The binder covers a surface of the N-terminal half of MaoC dehydratase from Micromonospora that combines β-strands, neighbouring helices and flanking loops, with both polar and nonpolar side chains on display.

Target sequence: MNGQPHHLQEPFEVSREAIRDFARAVFADDPVHVDVAAAQSAGHRDLVAPATFASALALRFSQPVRRDPGLGLDLTRMVHGGQTSVLHGSLCAGDRLAAETRIVELRAAGRHVRIQTVTAMRALNGPFEATITHTCLILNAAGDLT

The starting design is a 77-residue minibinder: MRDEREISIRLIPESFERDPDDDDDEEEIWRYLLRRYAKAIAAIKSTTNLEEREENQAKPVLFGEFKAKNPDFLADV

Predicted complex (target, then binder):
């Protein structure tokens, strides 16, 4: 954790099927998430991601900083402690996302490791922006920080 | 900035981060997370409050890694 952010190597394109699959998995039943005609009738460019879709993407985009071999963390023991998401605009199918992640806290928390990341995401071709902070515990990992 | 939304979720109590003077701390964390996941599913199905629904929809996202490691968890729910 030398303060260098991790950037996506290329923009991530949000697909209709990714939005539909996520919406169904989290029981987001508004038609704007799954039916293009409904989304466009409501004034959106295409399918609208549920607000929490950005959290799923940020978790995916941030995992590489936690996997850094220099940290020596066993991510199979990772649990989520919480998150804060600050969202601007709507994320739609067809948006292309840039993202960067930084570790902002890494410390022992009892016998666990607490790791906190901030991921900044933005659509290159739309208004969507988000800043998402994930707090994770790596269970029983405090001895591994050495 | 005027259309800013903030969603903030705490999945586990802060006490799970304290020094381990509780010998079964990890098991307690797992049991707590299992209960929170089950409650979140039930709440999504029963609520019309948008903010509460969105908060509970985030919990399956954050819990998905647990389910992948424990495939029999909630298999019959």
């Amino acid at each position: 954790m030398n303060g260098q952010p991790h950037h996506l190597q290329e923009p991530f394109e949000v697909s209709r099927e990714a939005i539909r699959d996520f919406a169904r998995a989290v029981f987001a039943d508004d038609p704007v998430h799954v039916d293009v005609a409904a989304a466009q009738s409501a004034g959106h460019r295409d399918l609208v991601a549920p607000a929490t879709f950005a959290s799923a993407l940020a978790l995916r985009f941030s995992q590489p900083v936690r996997r850094d071999p220099g940290l020596g963390l066993d991510l199979t023991r990772m649990v989520h402690g919480g998150q804060t998401s600050v969202l601007h605009g709507s994320l739609c199918a067809g948006d292309r996302l840039a993202a960067e992640t930084r570790i902002v806290e890494l410390r022992a928390a009892g016998r666990h490791v607490r790791i906190q990341t901030v991921t900044a995401m933005r659509a290159l071709n739309g208004p969507f922006e988000a800043t998402i902070t994930h707090t994770c515990l790596i269970l029983n990992a405090a001895g591994d920080l050495t | 900035m005027r259309d800013e939304r903030e969603i903030s979720i705490r999945l586990i109590p802060e006490s799970f981060e304290r020094d381990p003077d509780d010998d079964d701390d990890e098991e307690e964390i797992w049991r707590y997370l299992l209960r929170r996941y089950a409650k979140a599913i039930a709440a999504i199905k029963s609520t019309t409050n948008l903010e509460e629904r969105e908060e509970n929809q985030a919990k399956p996202v954050l819990f998905g890694e647990f389910k992948a490691k424990n495939p029999d968890f909630l298999a019959d729910v």

Every structure here is predicted, and every binding outcome is computed from those structures, not measured. Each trial applies swaps to the parent, the best design so far. The starting design has no reliably modelled position on the target.

## Trial 1: Aliphatic side chains

I12V+V61I is predicted to diminish binding. The swaps shorten a binder loop residue and lengthen one in helix 3. Neither design docks convincingly, so contacts offer no explanation, and the parent stays.

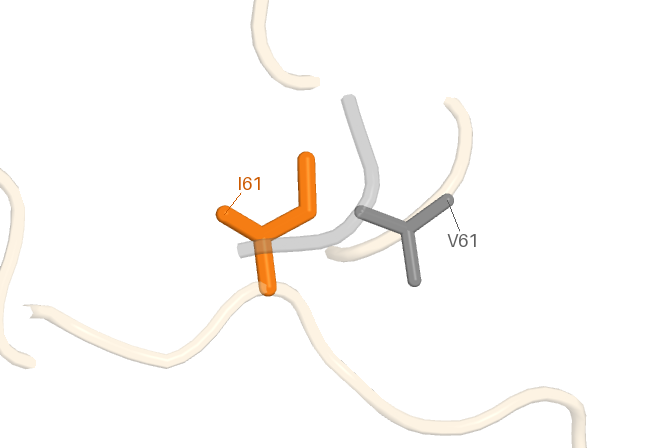
V61I, with the parent superposed on the variant and no target residue near enough to draw; close-ups show old side chains gray, new ones orange and target residues blue. Only one of the repeated predictions is pictured each time, with dashes for its possible hydrogen bonds; only those that persist from model to model count as bonds in the text.

## Trial 2: Charged helix positions

Predicted binding diminishes with E17D+R53Q, which shortens an acid in helix 1 and removes a positive charge from helix 3. The placement remains uncertain, and the pair is dropped.

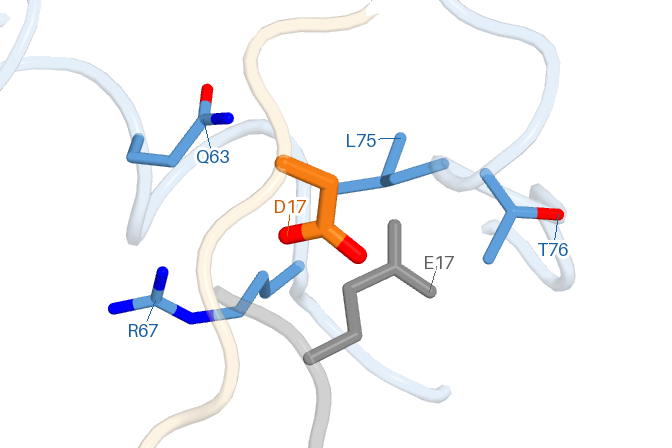
E17D, parent superposed on variant, near target Q63, R67, L75 and T76.

## Trial 3: Strand and loop acids

E4R+D23N leaves predicted binding about the same. Reversing a charge on the binder's strand and neutralizing one in a loop yields no settled interface, so the parent is retained.

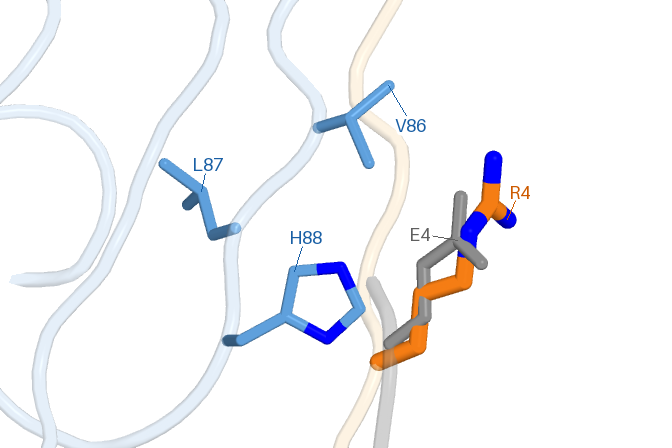
E4R beside target V86, L87 and H88.

## Trial 4: Acids and aromatics

With E6I+L11F+E26S+F63Y, predicted binding hardly moves. The binder loses acids from its strand and helix 2, and gains a ring in a loop and a hydroxyl in helix 3. It still lacks a dependable pose, and nothing carries forward.

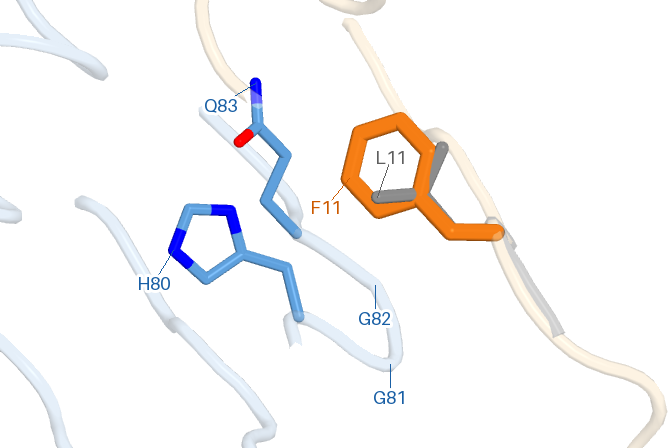
L11F beside target H80, G81, G82 and Q83.

## Trial 5: A loop aspartate

D19I is predicted to diminish binding and is discarded. Aspartate often stabilizes turns in ways that branched, nonpolar isoleucine cannot, but without a trustworthy complex that reason is speculative.

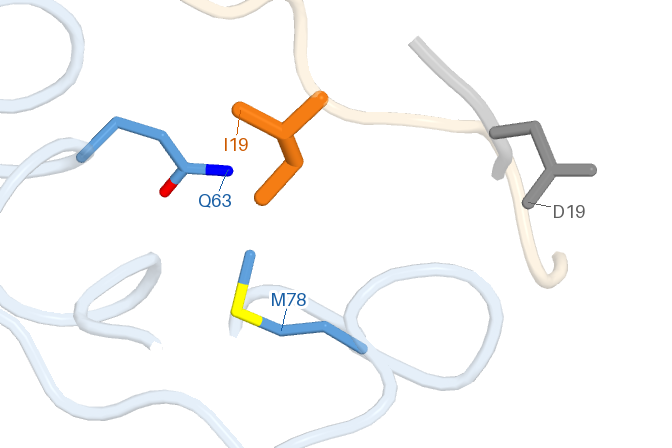
D19I, parent superposed on variant, near target Q63 and M78.

## Trial 6: Smaller side chains

D25G+F63L also diminishes predicted binding, leaving the parent in place. Glycine adds loop flexibility and leucine replaces a ring in helix 3, but no reliable contacts show whether either matters.

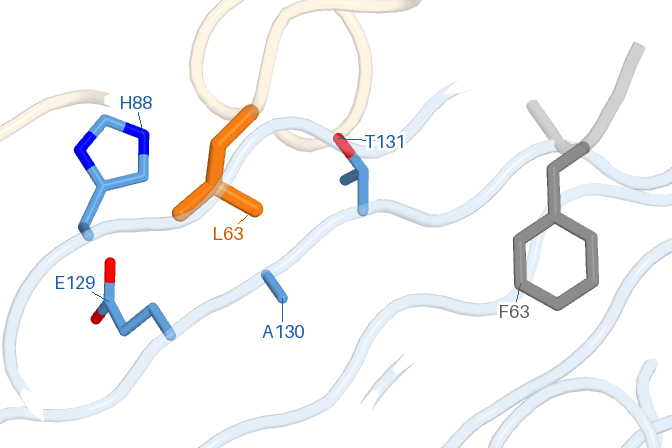
F63L, parent superposed on variant, near target H88, E129, A130 and T131.

## Trial 7: A strand arginine

R5N is predicted to diminish binding and is not kept. Asparagine is generally a poorer strand former than arginine, a possible cause that these uncertain poses cannot confirm.

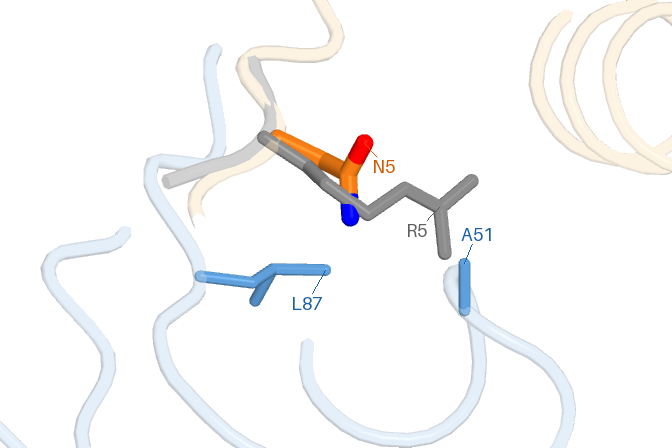
R5N beside target A51 and L87.

## Trial 8: Polarity in the helices

For D22A+I29Q+A58H+L62E, the prediction is diminished binding. A loop loses an acid, while nonpolar positions in helices 2 and 3 turn polar. This could disturb hydrophobic packing, though the docking is too doubtful to tell. The parent stands.

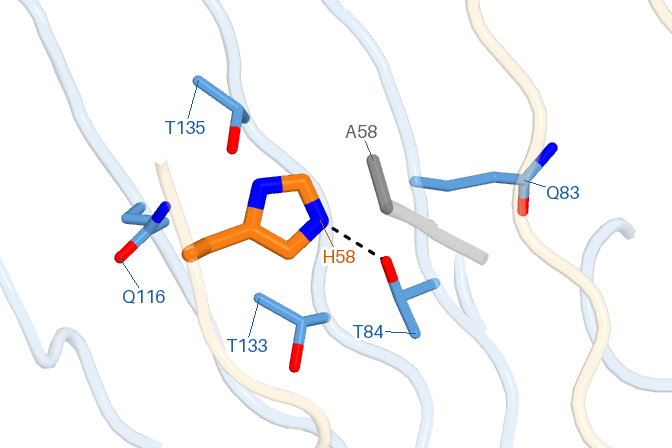
A58H, parent superposed on variant, near target Q83, T84, Q116, T133 and T135.

## Trial 9: Leucines and charges

E4Y+L11N+L62R+K69N is predicted to diminish binding. Loop and helix 3 leucines become polar, a strand acid becomes aromatic and a helix 3 lysine becomes neutral. No credible interface separates their effects, and all are dropped.

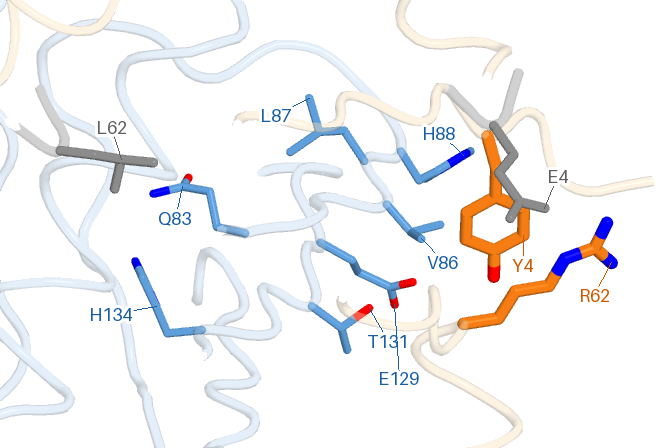
E4Y and L62R with target Q83, V86, L87, H88, E129, T131 and H134.

## Trial 10: Redistributing charge

Predicted binding diminishes under R10K+L11R+D23L+A58D. The swaps exchange bases on the strand, move charge between loop positions and put an acid in helix 3. The binder's location is again unresolved, and the parent remains.

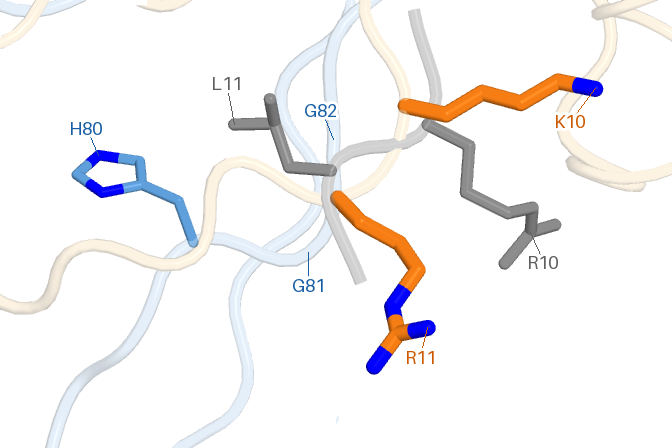
L11R and R10K near target H80, G81 and G82.

## Trial 11: A helix proline

P60L is predicted to boost binding. Where the parent has no defined interface, the variant settles with L60, in helix 3, against target V26 and F27. Leucine suits this hydrophobic patch and also restores the backbone NH that proline lacks, so better packing and a more regular helix may both contribute. The variant becomes the parent.

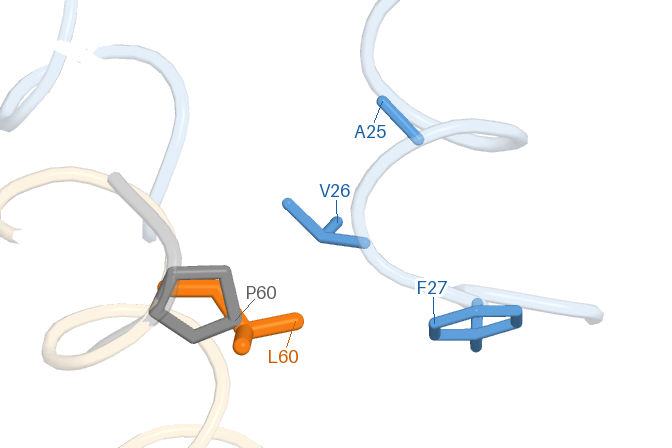
P60L beside target A25, V26 and F27.

## Trial 12: The strand and a loop proline

R5I+P20E brings a predicted boost in binding. Binder position 5 keeps its backbone hydrogen bond to target L87, and isoleucine adds side-chain packing against that leucine, as suits a nonpolar strand former.

In the binder's loop, P20 rests on target G110, whereas E20 finds no lasting partner. Binder E17 gains a backbone hydrogen bond to G110, and binder E6 stops packing against target T84. Either swap could account for the gain, and both carry forward.

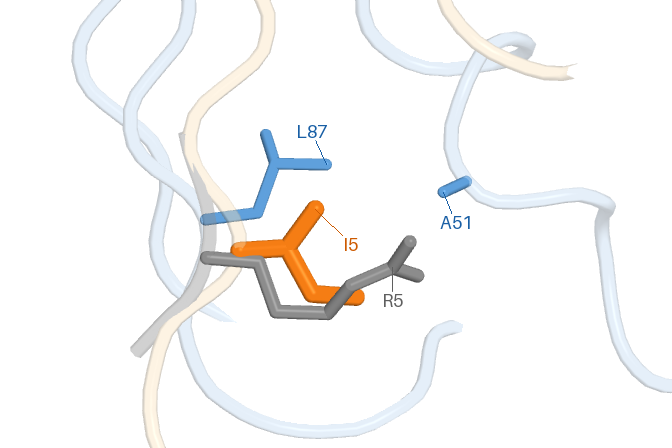
R5I beside target A51 and L87.

## Trial 13: A loop acid and helix 2

D22P+I44L is predicted to boost binding, giving a new parent. Binder D22 only grazes target R111, and P22 has no persistent contact. In helix 2, L44 lies against target F27, as I44 does. Binder K45 loses its packing on F27, and binder R53 its salt bridge to target D29.

The contacts do not explain the improvement. Proline may stiffen the loop, or leucine may fit the helix better.

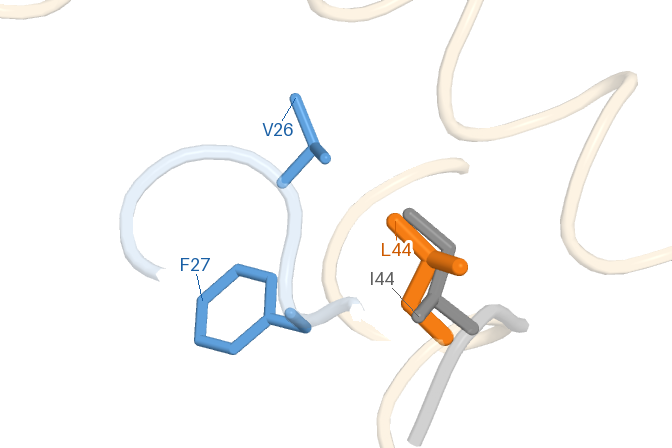
I44L beside target V26 and F27.

## Trial 14: A strand serine

S8Y is predicted to diminish binding sharply. The parent's S8 hydrogen-bonds to target T84 and nestles against it, while the tyrosine variant loses any reliable placement. Tyrosine also has a hydroxyl, but holds it beyond a bulky ring that probably cannot fit beside the paired strands. Serine stays.

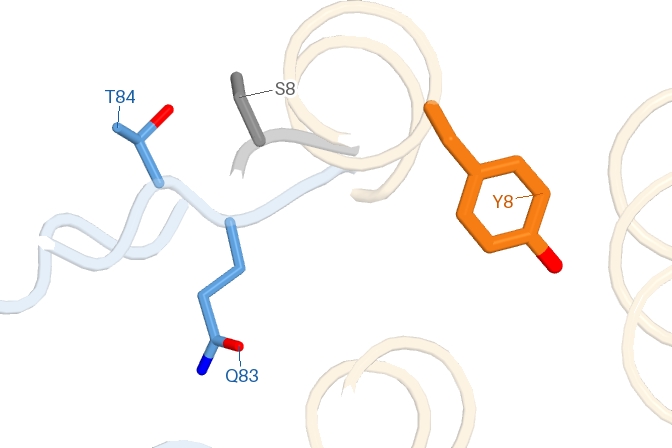
S8Y, variant superposed on parent, beside target Q83 and T84.

## Trial 15: Charge on the strand

R10Q leaves predicted binding essentially unchanged. Binder R10 lies near the like charge of target R114, whereas Q10 merely brushes target G81 and G82. Removing the apparent repulsion achieves little, perhaps because flexible arginines can adjust. The parent keeps R10.

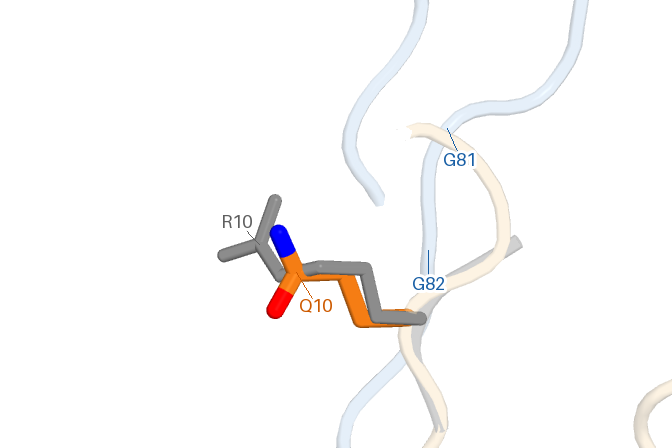
R10Q beside target G81 and G82.

## Trial 16: The strand and every helix

Binding is predicted to diminish with I7L+F16A+I41E+E65Y. Binder L7 preserves the backbone hydrogen bond to target S85. F16 skims target H112, and A16 skims H112 and L137. Binder I41 packs against target F27, which E41 scarcely reaches, and position 65 trades glutamate's packing on target H80 for tyrosine's on A25. Binder E17 also loses its backbone bond to G110.

Putting a charge beside the target's phenylalanine is a plausible cost, but no swap is isolated. All are discarded.

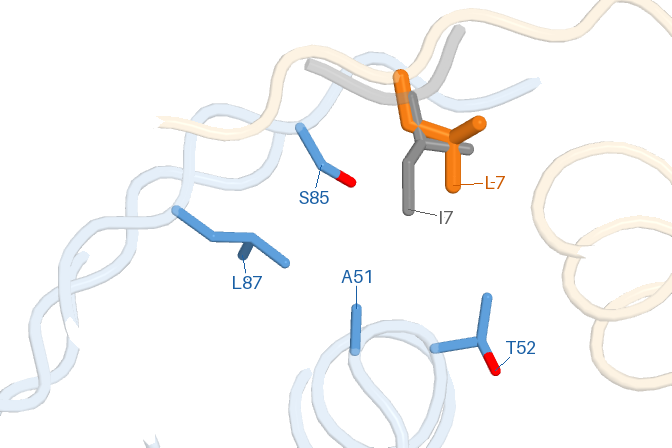
I7L beside target A51, T52, S85 and L87.

## Trial 17: Strand isoleucines

I7L+I9T is predicted to diminish binding greatly, and the parent is kept. The backbone bonds from binder positions 7 and 9 to target S85 and Q83 survive. T9 adds packing on Q83 and binder K69 gains a hydrogen bond to the backbone of target L75, while binder S8 loses its packing on T84.

These shifts hardly explain so large a loss. Leucine lacks isoleucine's β-branch and threonine is polar, so the strand may be less well supported. I7L also appears in trial 16, but is never tested alone.

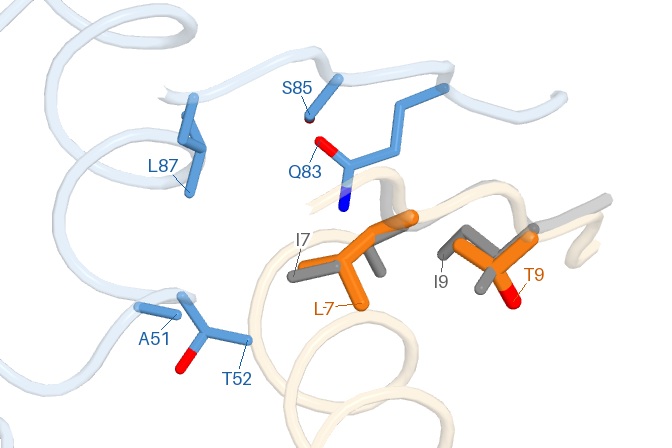
I7L and I9T with target A51, T52, Q83, S85 and L87.

## Trial 18: Valines and an arginine

I9V+I12V+A38R+A58V is predicted to boost binding. Binder V9 keeps the backbone bond to target Q83 and, unlike threonine, stays nonpolar. V12 retains its backbone bond and packing with target G81 but gives up I12's contacts with V79 and L137. Position 38, in helix 2, has no stable target contact as alanine or arginine.

In helix 3, A58 only glances off target T52 and S55, whereas V58 packs against T52, as binder E54 now does. A snugger fit there may help, though no swap can be credited alone. I12V also features in trial 1's predicted loss, with a different partner and parent. All these swaps are kept.

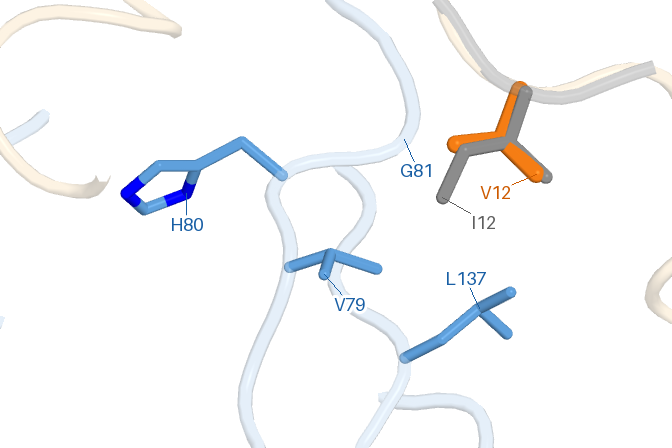
I12V beside target V79, H80, G81 and L137.

## The resulting design

Trial 18 gives the best design overall, with a confidently modelled interface and far stronger predicted binding than the start. It carries R5I+I9V+I12V+P20E+D22P+A38R+I44L+A58V+P60L.

Final sequence: MRDEIEISVRLVPESFERDEDPDDDEEEIWRYLLRRYRKAIAALKSTTNLEEREENQVKLVLFGEFKAKNPDFLADV

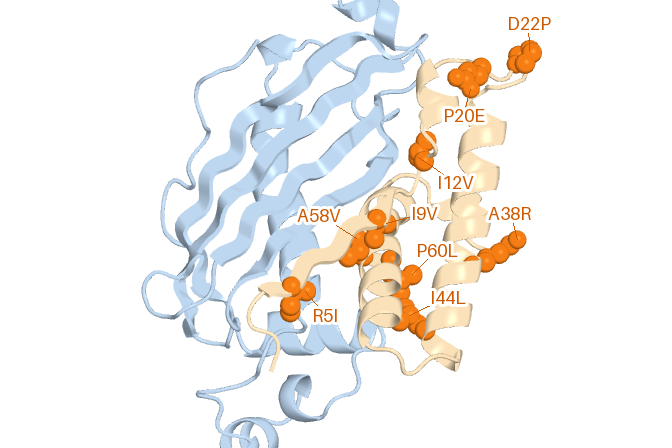
The final complex, with the target pale blue, the binder pale orange and side chains differing from the start as orange spheres.

## What this target wants

The predictions favor a binder that pairs with the target's strand: binder I5, I7 and V9 make backbone bonds to target L87, S85 and Q83, and L11 and V12 continue to G81. Nonpolar, β-branched side chains appear to suit positions 5, 7 and 9, with a small hydrogen-bonding residue at 8 facing target T84.

They also favor hydrophobic helix faces. Binder L60 covers target V26 and F27, L44 meets F27, and V58 meets T52. Binder V61 lies against target F22, S55, A56 and L59, L62 against L59, H80 and G82, and W30 and L33 against V79. Binder acids E17, D19 and E26 form salt bridges with target R114, R111 and R77, respectively, and E65 hydrogen-bonds to H80, though these contacts are not individually tested in a settled complex.

The clearest things to avoid are proline at binder position 60 and a bulky ring at 8. Combined swaps also caution against leucine at 7, threonine at 9 and an acid at 41, while neutralizing position 10 offers no predicted benefit.